# Binder side chains against the N-terminal strands of a bacterial polymer-forming cytoskeletal protein

The target was a polymer-forming cytoskeletal protein from bacteria, and the surface covered by the binder lay near its N-terminus. It ran from P6 and K7 through the strand residues G8 to G13, around the loop A14 to V16, and back along T17 to A24, ending at P25. Most of this surface was hydrophobic or small: L10, F11, V16, A18 and M22 offered greasy contacts, while K7 supplied a positive charge, and N9 and N19 supplied polar side chains.

Target sequence: MSEGNPKGNLFVGAGVTANGTMTAPGLIVIDGAVDGVLNASAIDITRNGIVKGETTATNIRVAGQLMNTSTAHQSLLIEATGEVTGDITYGDLEIQKGGNISGTIISTPPKR

The binder was a minibinder of 78 residues.

Starting design: MIVREKVGGFIVEYELDDDDSPLLLRLDPDEDEDEYSDEIFVEINMDDYSAEVYFPKKGILLLFYLEDDEPIVEIIRN

Folding the sequences together gives this model.
């Protein structure tokens, strides 16, 4: 079962520039530009996606750019084209060959 | 049922499920527009079926909210 719980998904397409706060119980997909606050169960920043501000999710996948402050309570996956910078907190980290992470990095593996 | 609207130089697509809960909100550029107007301003909380999307260049406000537990979608144009 691919999603498990498909409710409350939000998509920001390429060419969209959005400023503000977005909260969804499911998946937020960013294929455009976002400046602000993102909260979701999962956040997927595609190759075209550019996110700055404050990003929080259980799982974050980055193929584009994720800047400023990010928190992945369980997993942060940085794909080959992904770049994550700034103040970064994660439970588990995976970086594919070519991916990049830099800044203030804190690993807090899930204890419970 | 999927609803697709052209709003402020963007395409807004949303879907309500069988129990009128929001399953999807998608924002894309209008493919017929050669230029993007500007930044849009968003305050979206899909857990509460509460969203404001403001398109400042066109003065358009898109609202999602509940009224007596009924999902409402409004487009306010100036």
């Amino acid at each position: 079962m691919s999603e498990g719980n498909p409710k409350g998904n939000l998509f920001v397409g390429a060419g969209v520039t959005a400023n503000g706060t977005m909260t969804a119980p499911g998946l937020i997909v960013i294929d455009g530009a976002v400046d602000g606050v993102l909260n979701a169960s999962a956040i997927d920043i595609t190759r075209n996606g550019i996110v700055k501000g404050e990003t929080t999710a259980t799982n974050i996948r980055v193929a584009g750019q994720l800047m400023n402050t990010s928190t992945a309570h369980q997993s942060l996956l940085i794909e080959a084209t992904g770049e994550v910078t700034g103040d970064i907190t994660y439970g588990d980290l995976e970086i594919q060959k070519g991916g990049n992470i830099s800044g203030t990095i804190i690993s807090t593996p899930p204890k419970r | 049922m999927i609803v697709r609207e052209k709003v402020g130089g963007f395409i807004v697509e949303y879907e309500l499920d069988d129990d009128d809960s929001p399953l999807l909100l998608r924002l894309d550029p209008d493919e017929d527009e050669d230029e993007y107007s500007d930044e849009i301003f968003v305050e979206i909380n899909m857990d509460d079926y509460s969203a404001e999307v403001y398109f400042p260049k066109k003065g358009i406000l898109l609202l999602f909210y509940l009224e007596d537990d009924e999902p409402i979608v409004e487009i306010i144009r100036n």

Two binder strands carried most of the starting interface. Strand 3 (L23 to P29) paired through its backbone with target residues N9, F11 and G13, while L25 packed against L10 and P29 covered the loop at A14, G15 and V16. Strand 4 (I40 to D47) paired with T17, N19, T21 and T23; its I40 lay on A18, its I44 on L10 and M22, and its M46 on G8, N9, L10 and A24. At the edges, F10 packed on V16, D17 formed a salt bridge with K7, and E39 hydrogen-bonded to N19.

Structures and binding effects in this chapter were all inferred by computation; none was observed in an experiment. Each mutant was compared with the best design so far, which at the outset was the starting design.

## 1. Mutant R26Y + L27P + Y36E

The first mutant combined three swaps, R26Y and L27P in strand 3 and Y36E in a loop. Together they were predicted to render the binder about as potent as the best design so far, which was therefore kept. R26 had packed on the target's F11, whereas Y26 made only light contact with G13 and V16. L27 had paired through its backbone with F11 and G13; P27 instead packed on A14, G15 and V16. Y36 had grazed G15, and E36 touched nothing steadily. The new loop contacts may have offset the lost pairing, but the three swaps could not be judged separately.

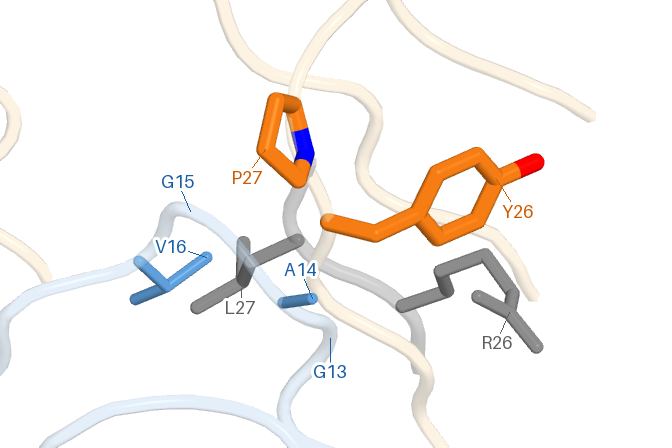
Close-up of R26Y and L27P near target residues G13, A14, G15 and V16, with the old side chains in gray, the new ones in orange and the target in blue. In every panel, a dashed line is a polar contact in that particular model; only those that persist from model to model count as bonds in the text.

## 2. Mutant L25I

L25I exchanged one hydrophobic residue for another in the middle of strand 3. Introduced into the binder, it gave a modelled affinity that was conserved, and the best design so far stayed as it was. L25 had paired through its backbone with the target's N9 and F11 and packed its side chain on L10. I25 did exactly the same. The likely reason is that the two side chains are of equal size and equally greasy, so L10 kept a hydrophobic partner.

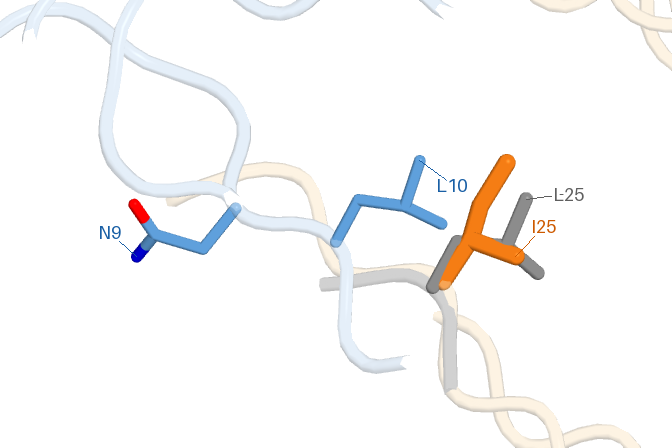
Close-up of L25I beside target residues N9 and L10.

## 3. Mutant P22H

P22H placed an imidazole ring at the start of strand 3, near the target's K7 and G8. Binding-wise, the P22H variant was predicted to be badly impaired, and it was not carried forward. P22 had made only slight contact with K7 and G8. H22 could not be placed reliably in the model, so its own contacts cannot be described. With so little contact to lose, the known contacts do not explain so large a fall.

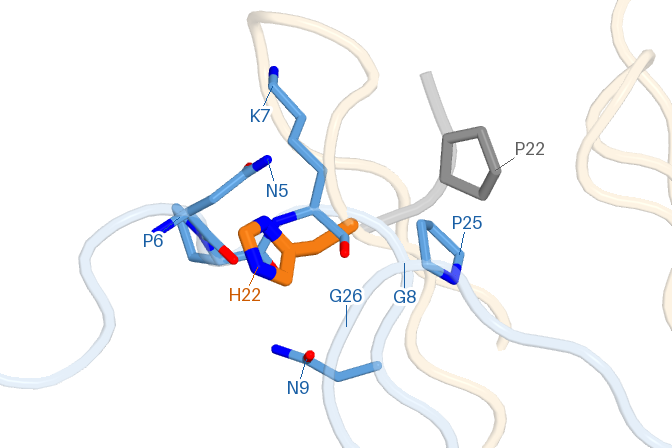
Close-up of P22H, laid onto the earlier design's pose, near target residues N5, P6, K7, G8, N9, P25 and G26.

## 4. Mutant R26E

R26E reversed the charge of a strand 3 side chain lying over the target's F11. With R26E in place, predicted binding to the target was weaker than for the best design so far, which was retained. Both R26 and E26 packed on F11, so the direct contact survived. Nearby, the binder's L24 lost its packing on F11, while the backbone of I40 gained a hydrogen bond to N19. Glutamate is shorter than arginine and may have covered the aromatic ring less well, although the contacts alone do not settle the matter.

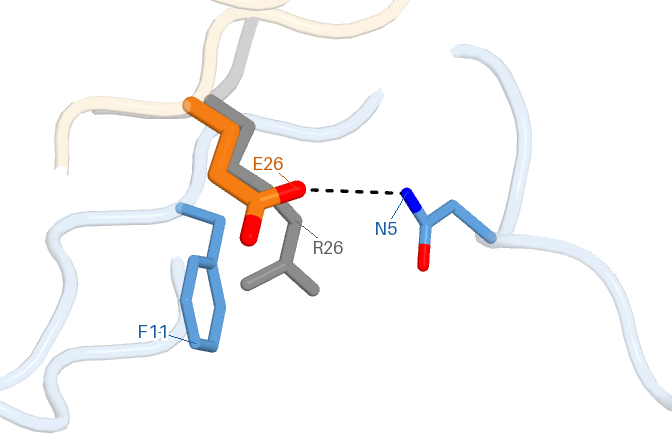
Close-up of R26E near target residues N5 and F11.

## 5. Mutant P22A + L23F + I40K

This mutant joined P22A and L23F, at the start of strand 3, to I40K in strand 4. Modelled target binding was diminished, and the best design so far did not change. P22 had touched K7 and G8 lightly, L23 had packed on K7 and paired with N9, and I40 had packed on A18 while pairing with T17 and N19. None of the three new residues was placed dependably. A charged lysine is a poor substitute for isoleucine against the small, nonpolar A18, which may have contributed, but the loss cannot be assigned to any single swap.

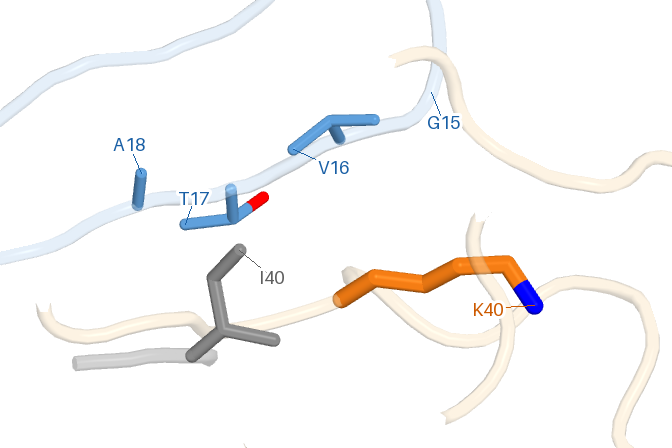
Close-up of I40K, laid onto the earlier design's pose, near target residues G15, V16, T17 and A18.

## 6. Mutant F41H

F41H replaced a phenylalanine in strand 4 that faced the target's N19. The mutant was predicted to be as potent at binding the target as the best design so far, which remained the reference. F41 had packed on N19; H41 made much slighter contact with it. Elsewhere, the binder's L27 came to pack on V16. The smaller, more polar ring appeared to be tolerated here, perhaps because N19 is itself polar and does not demand a greasy partner.

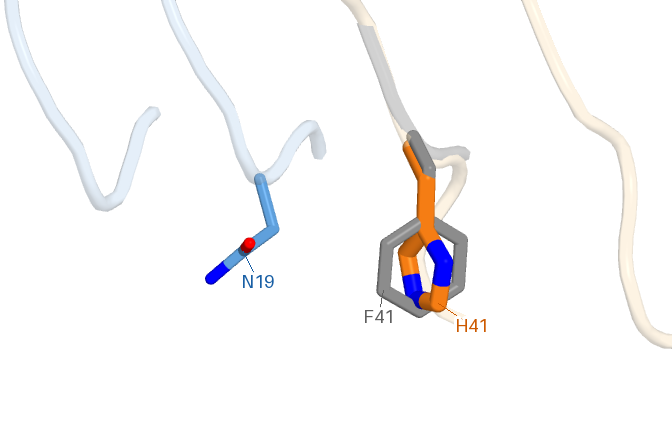
Close-up of F41H beside target residue N19.

## 7. Mutant L27V + D28S + I44Y

Here L27V and D28S altered strand 3, and I44Y altered strand 4. Introduced together, they gave a computed affinity that was compromised, and none was kept. L27 had paired with F11 and G13, D28 had lightly touched G13 and V16, and I44 had packed on L10 and M22 while pairing with T21 and T23. The model gave no trustworthy position for any of the replacements. Tyrosine is larger than isoleucine and carries a polar hydroxyl, so it may have fitted poorly against L10 and M22, but the trio does not show which swap did the harm.

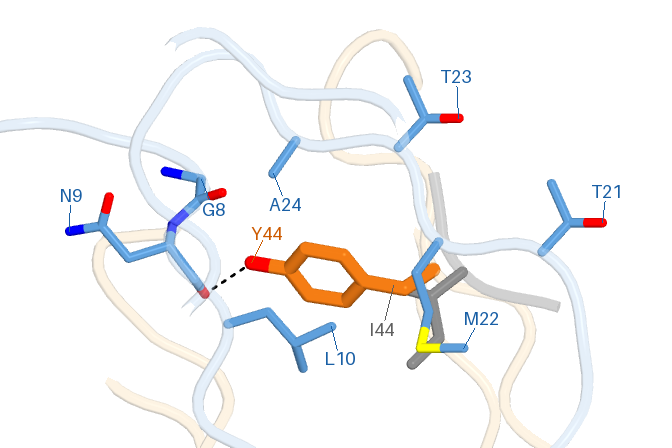
Close-up of I44Y near target residues G8, N9, L10, T21, M22, T23 and A24.

## 8. Mutant D17E + P29I

D17E lengthened an acidic side chain in strand 2, and P29I changed the residue over the target's loop. Binding-wise, the pair was predicted to leave the binder essentially unchanged, so the best design so far stood. D17 had formed a salt bridge with K7, but E17 made no steady contact. P29 had packed on A14, G15 and V16; I29 kept the last two. L24 also lost its packing on F11. The salt bridge may therefore have contributed little, and a hydrophobic residue of another shape seemed acceptable over the loop.

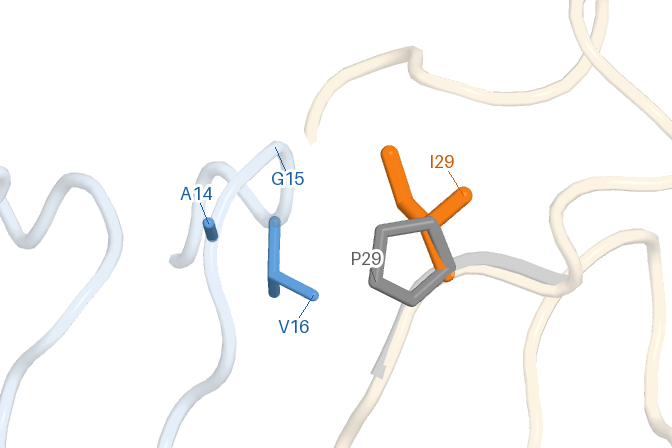
Close-up of P29I near target residues A14, G15 and V16.

## 9. Mutant N45T

N45T changed a strand 4 residue that packed on the target's T23. With N45T in place, binding to the target was predicted to be far stronger than for the best design so far, and the swap was carried forward. T45 itself only brushed T23. The gains lay elsewhere: L27 packed on V16, D48 packed on K7, and Y49 hydrogen-bonded to K7. Against these, L24 lost F11, and V42 lost its packing on A18 and G20. The acidic D48 near the positive K7 may have helped, but these mixed changes do not fully explain so large a gain.

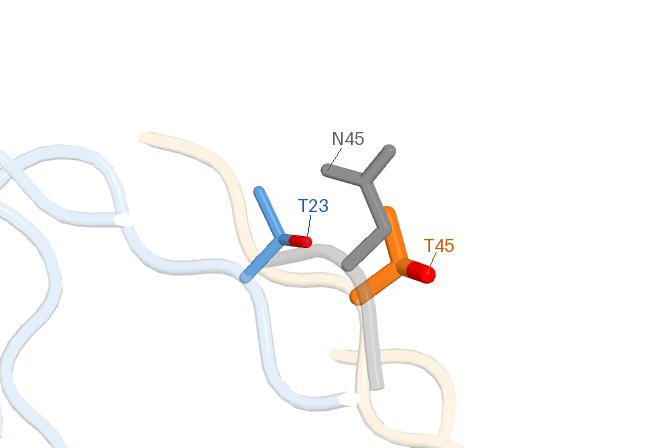
Close-up of N45T beside target residue T23.

## 10. Mutant F10Y + I40A + I44F

Built on N45T, this mutant swapped three hydrophobic positions: F10Y in strand 2, with I40A and I44F in strand 4. Predicted target binding was greatly diminished, and the best design so far was left alone. F10 had packed on V16, I40 on A18, and I44 on both L10 and M22, with I40 and I44 also pairing through their backbones. No replacement could be positioned with any certainty. Alanine is much smaller than isoleucine and may have left A18 poorly covered, though the three swaps cannot be untangled.

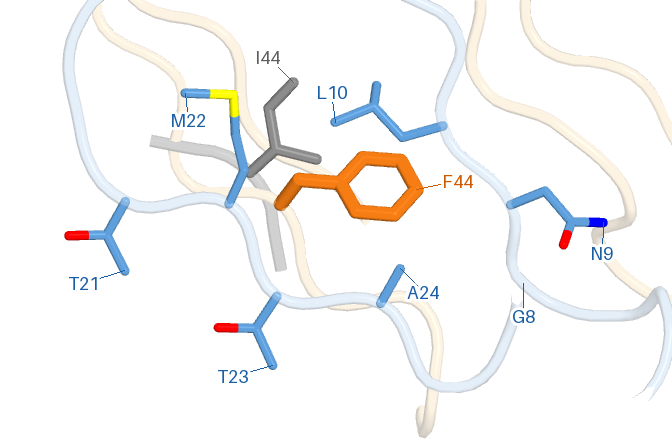
Close-up of I44F near target residues G8, N9, L10, T21, M22, T23 and A24.

## 11. Mutant S21G + P22D + L24N

S21G, P22D and L24N all fell at the start of strand 3, near the target's K7 and N9. Together they were predicted to render the binder more potent at binding the target than the best design so far, and all three were carried forward. S21 had made no steady contact, and G21 merely grazed P6. P22 had lightly touched P6, K7 and N9; D22 packed on K7, hydrogen-bonded to its backbone and also hydrogen-bonded to N9. L24 had packed on N9, whereas N24 hydrogen-bonded to N9 and packed on F11.

The backbone of L23 also gained pairing with K7, while D48 and Y49 let go of that lysine. Aspartate's negative charge probably suits the neighborhood of K7, but the trio does not isolate its share of the gain.

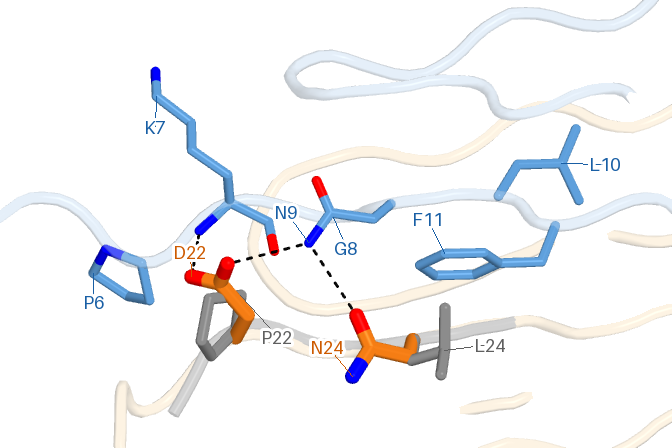
Close-up of P22D and L24N near target residues P6, K7, G8, N9, L10 and F11.

## 12. Mutant F41D + I72K

F41D put an acid opposite the target's N19, and I72K changed a strand 7 residue away from the interface. The pair gave an expected affinity that was conserved, and the best design so far was not replaced. F41 had packed on N19, while D41 hydrogen-bonded to it. Neither I72 nor K72 touched the target steadily. A polar contact with the polar N19 may have made up for the lost packing.

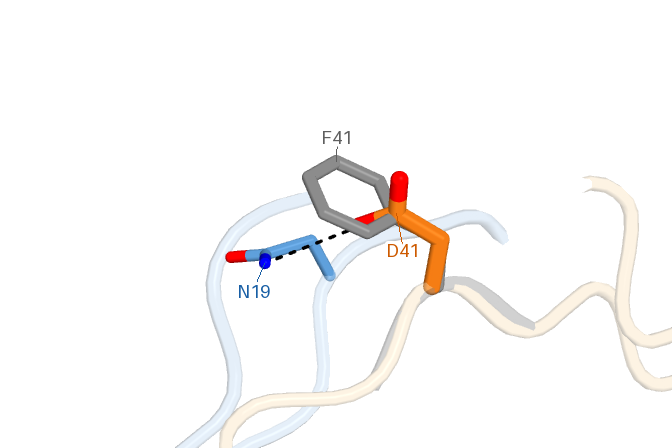
Close-up of F41D beside target residue N19.

## 13. Mutant G21F + D22M + L25I

This mutant carried G21F, D22M and L25I, all in strand 3. Binding-wise, it was predicted to be severely impaired, and it was set aside. The modelled pose shifted: I25 paired with F11 and G13 where L25 had paired with N9 and F11, and it packed on V16 instead of L10. F21, which replaced a glycine grazing P6, now paired with N9. M22 only skimmed N9, having lost D22's contacts with K7.

L23 gave up its pairing with K7 for pairing with F11 and packing on L10, and L27 gained G15. N24 lost its hydrogen bond to N9, and R26 its packing on F11. Uncharged methionine could not replace aspartate's attraction to K7, which may be part of the reason. L25I had been neutral alone in the starting design, but the shares of the three swaps remain unknown.

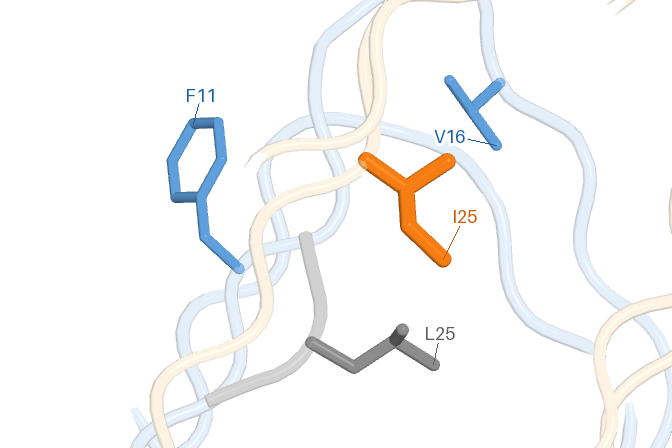
Close-up of L25I, with the old binder laid onto the new pose, near target residues F11 and V16.

## 14. Mutant I40H

I40H tested a polar ring in strand 4, over the target's A18. With I40H in place, binding to the target was predicted to be far weaker than for the best design so far, which was kept. I40 had packed on A18 and paired with T17 and N19; H40 retained only the pairing with T17. V42 moved onto A18 and D48 onto P25, but D22 lost its hydrogen bonds to N9 and to the backbone of K7, and L23 lost its pairing with K7. Histidine is more polar than isoleucine and probably suited the nonpolar A18 less well.

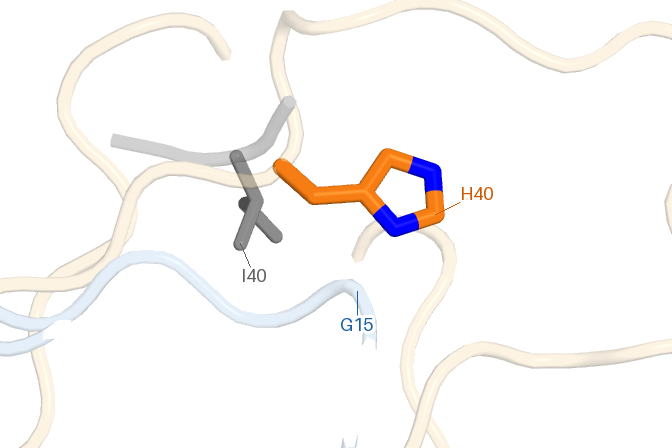
Close-up of I40H, with the old binder laid onto the new pose, near target residue G15.

## 15. Mutant E33P

E33P changed a loop residue that did not reach the target. Modelled binding was preserved, and the best design so far was unaltered. Neither E33 nor P33 had a steady target contact. The only recorded difference was that E39, also in a loop, no longer packed on N19. The lack of direct contact at position 33 is probably why the swap mattered so little.

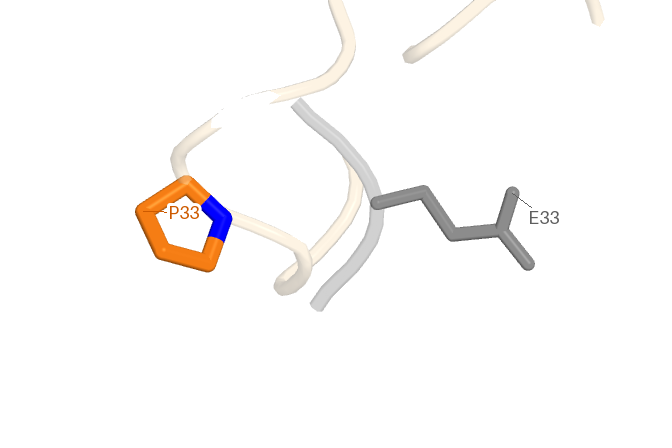
Close-up of E33P, with the old binder laid onto the new pose and no target residue close enough to be drawn.

## 16. Mutant N24A + L25I + F41D

N24A and L25I changed strand 3, and F41D changed strand 4. The trio was predicted to render the binder less potent at binding the target than the best design so far, so none was adopted. N24 had hydrogen-bonded to N9 and packed on F11, but A24 only brushed both. I25 kept all the contacts of L25, and D41 exchanged packing on N19 for a hydrogen bond. D22 lost its hydrogen bonds to N9 and to the backbone of K7, and L23 its pairing with K7. Alanine is small and its side chain cannot hydrogen-bond, which makes N24A a plausible culprit, though not a proven one.

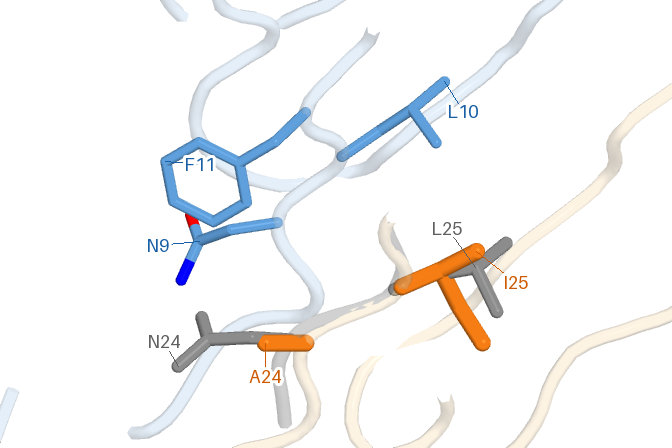
Close-up of N24A and L25I near target residues N9, L10 and F11.

## 17. Mutant D22L + M46L

D22L removed the acid near the target's K7, and M46L replaced one hydrophobic residue with another in strand 4. Together they gave a predicted affinity that was compromised, and the best design so far was retained. L22 still packed on K7 but lost both of D22's hydrogen bonds. L46 reproduced every contact of M46, with G8, N9, L10, A24 and the backbone of T23. L23 lost its pairing with K7 and N9, and L27 its packing on V16, while V42 gained A18 and G20, and N24 hydrogen-bonded to the backbone of N9. Losing the negative charge beside K7 may have weighed most, but M46L was never tested alone.

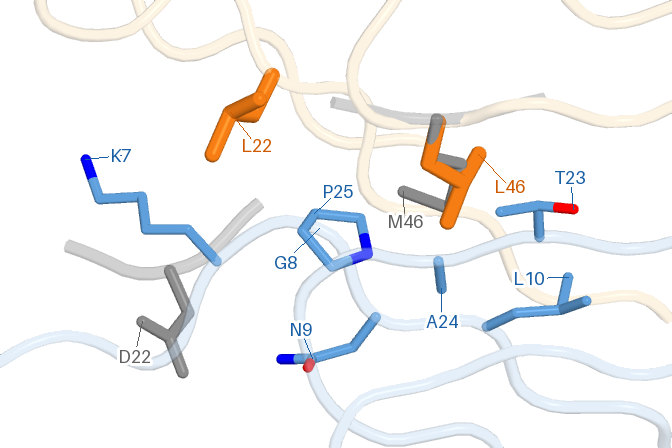
Close-up of D22L and M46L near target residues K7, G8, N9, L10, T23, A24 and P25.

## 18. Mutant L25S

L25S put a small polar residue at the center of strand 3. Binding-wise, the L25S variant was predicted to be severely impaired, and it was rejected. S25 still paired through its backbone with N9 and F11, but the packing of L25 on L10 was gone. D22 also lost its packing on K7 and its hydrogen bond to N9. Serine is probably too small and too polar to replace leucine against L10.

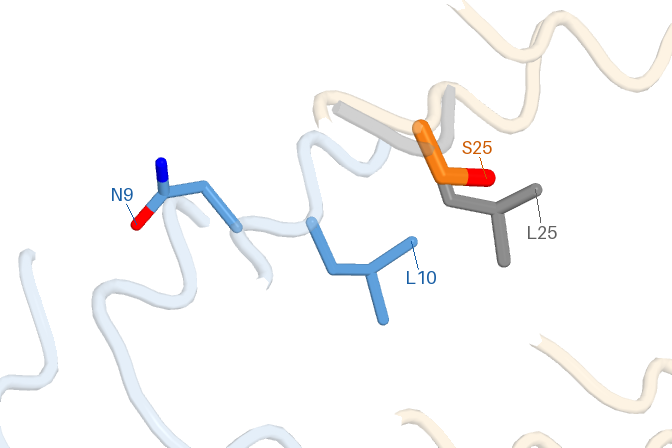
Close-up of L25S beside target residues N9 and L10.

## 19. Mutant F10V + E43L

F10V trimmed a hydrophobic side chain in strand 2, and E43L replaced an acid with a hydrophobic residue in strand 4. With both in place, predicted binding to the target was stronger than for the best design so far, and both swaps were carried forward. V10 packed on V16 just as F10 had. E43 had only grazed T21, whereas L43 packed on G20 and T21. L27 lost its packing on V16. The larger hydrophobic contact at position 43 is a likely source of the gain, although the two swaps were not separated.

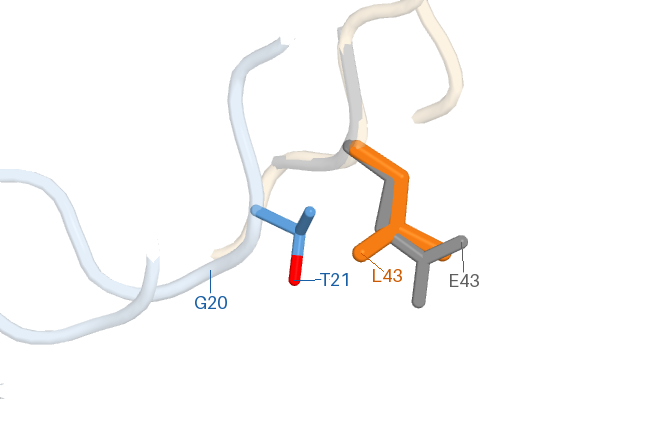
Close-up of E43L beside target residues G20 and T21.

## The best design overall

The overall best was the design reached with F10V + E43L. It differed from the starting design by F10V, S21G, P22D, L24N, E43L and N45T, and was predicted to bind far more strongly.

Final design: MIVREKVGGVIVEYELDDDDGDLNLRLDPDEDEDEYSDEIFVLITMDDYSAEVYFPKKGILLLFYLEDDEPIVEIIRN

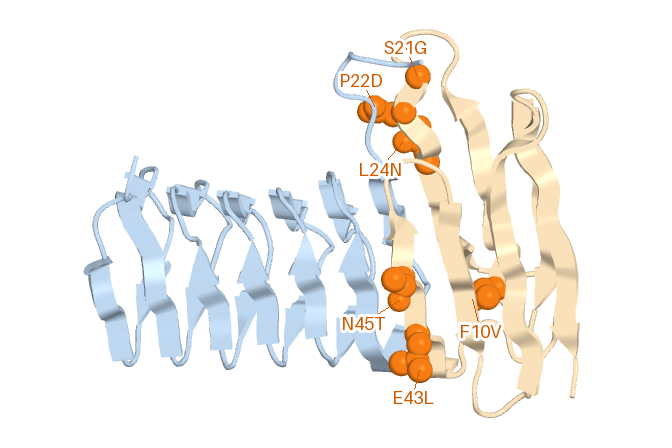
The whole final complex, with the target in pale blue, the binder in pale orange and the side chains that differ from the start shown as orange spheres.

## What this target wants from a binder

The predictions favored a binder whose strands 3 and 4 paired with the target's backbone while placing hydrophobic side chains over its greasy patches. Position 25 was the clearest case: facing L10, leucine and isoleucine served equally well in the starting design, whereas serine, tested alone in a later one, was strongly disfavored. Position 40, over A18, favored isoleucine. Histidine alone cost a great deal there, and lysine and alanine appeared only in losing combinations. Isoleucine at 44, against L10 and M22, is also best kept, since tyrosine and phenylalanine fared no better in company, though neither was tried alone.

Near K7 and N9, the predictions favored polar residues, with aspartate at 22 and asparagine at 24. Histidine at 22 was harmful by itself in the starting design, and alanine, leucine and methionine there all belonged to losing combinations, as did alanine at 24. Not every charge near K7 mattered, however: the salt bridge from D17 was lost without a predicted penalty. At position 26, over F11, glutamate was worse than arginine.

Around the edges, a hydrophobic residue at 10 suited V16, and leucine at 43 was favored over G20 and T21, with the credit shared between those two swaps. Threonine at 45 brought a large predicted gain by itself, for reasons the contacts only partly reveal. Position 41, facing N19, was more forgiving: histidine was neutral there, and so was aspartate when paired with a swap far from the interface. Position 33, which did not touch the target, also accepted change.

The predictions therefore advise against polar or undersized side chains over L10 and A18, against giving up the acid at 22, and against spending effort on residues that never reach the target.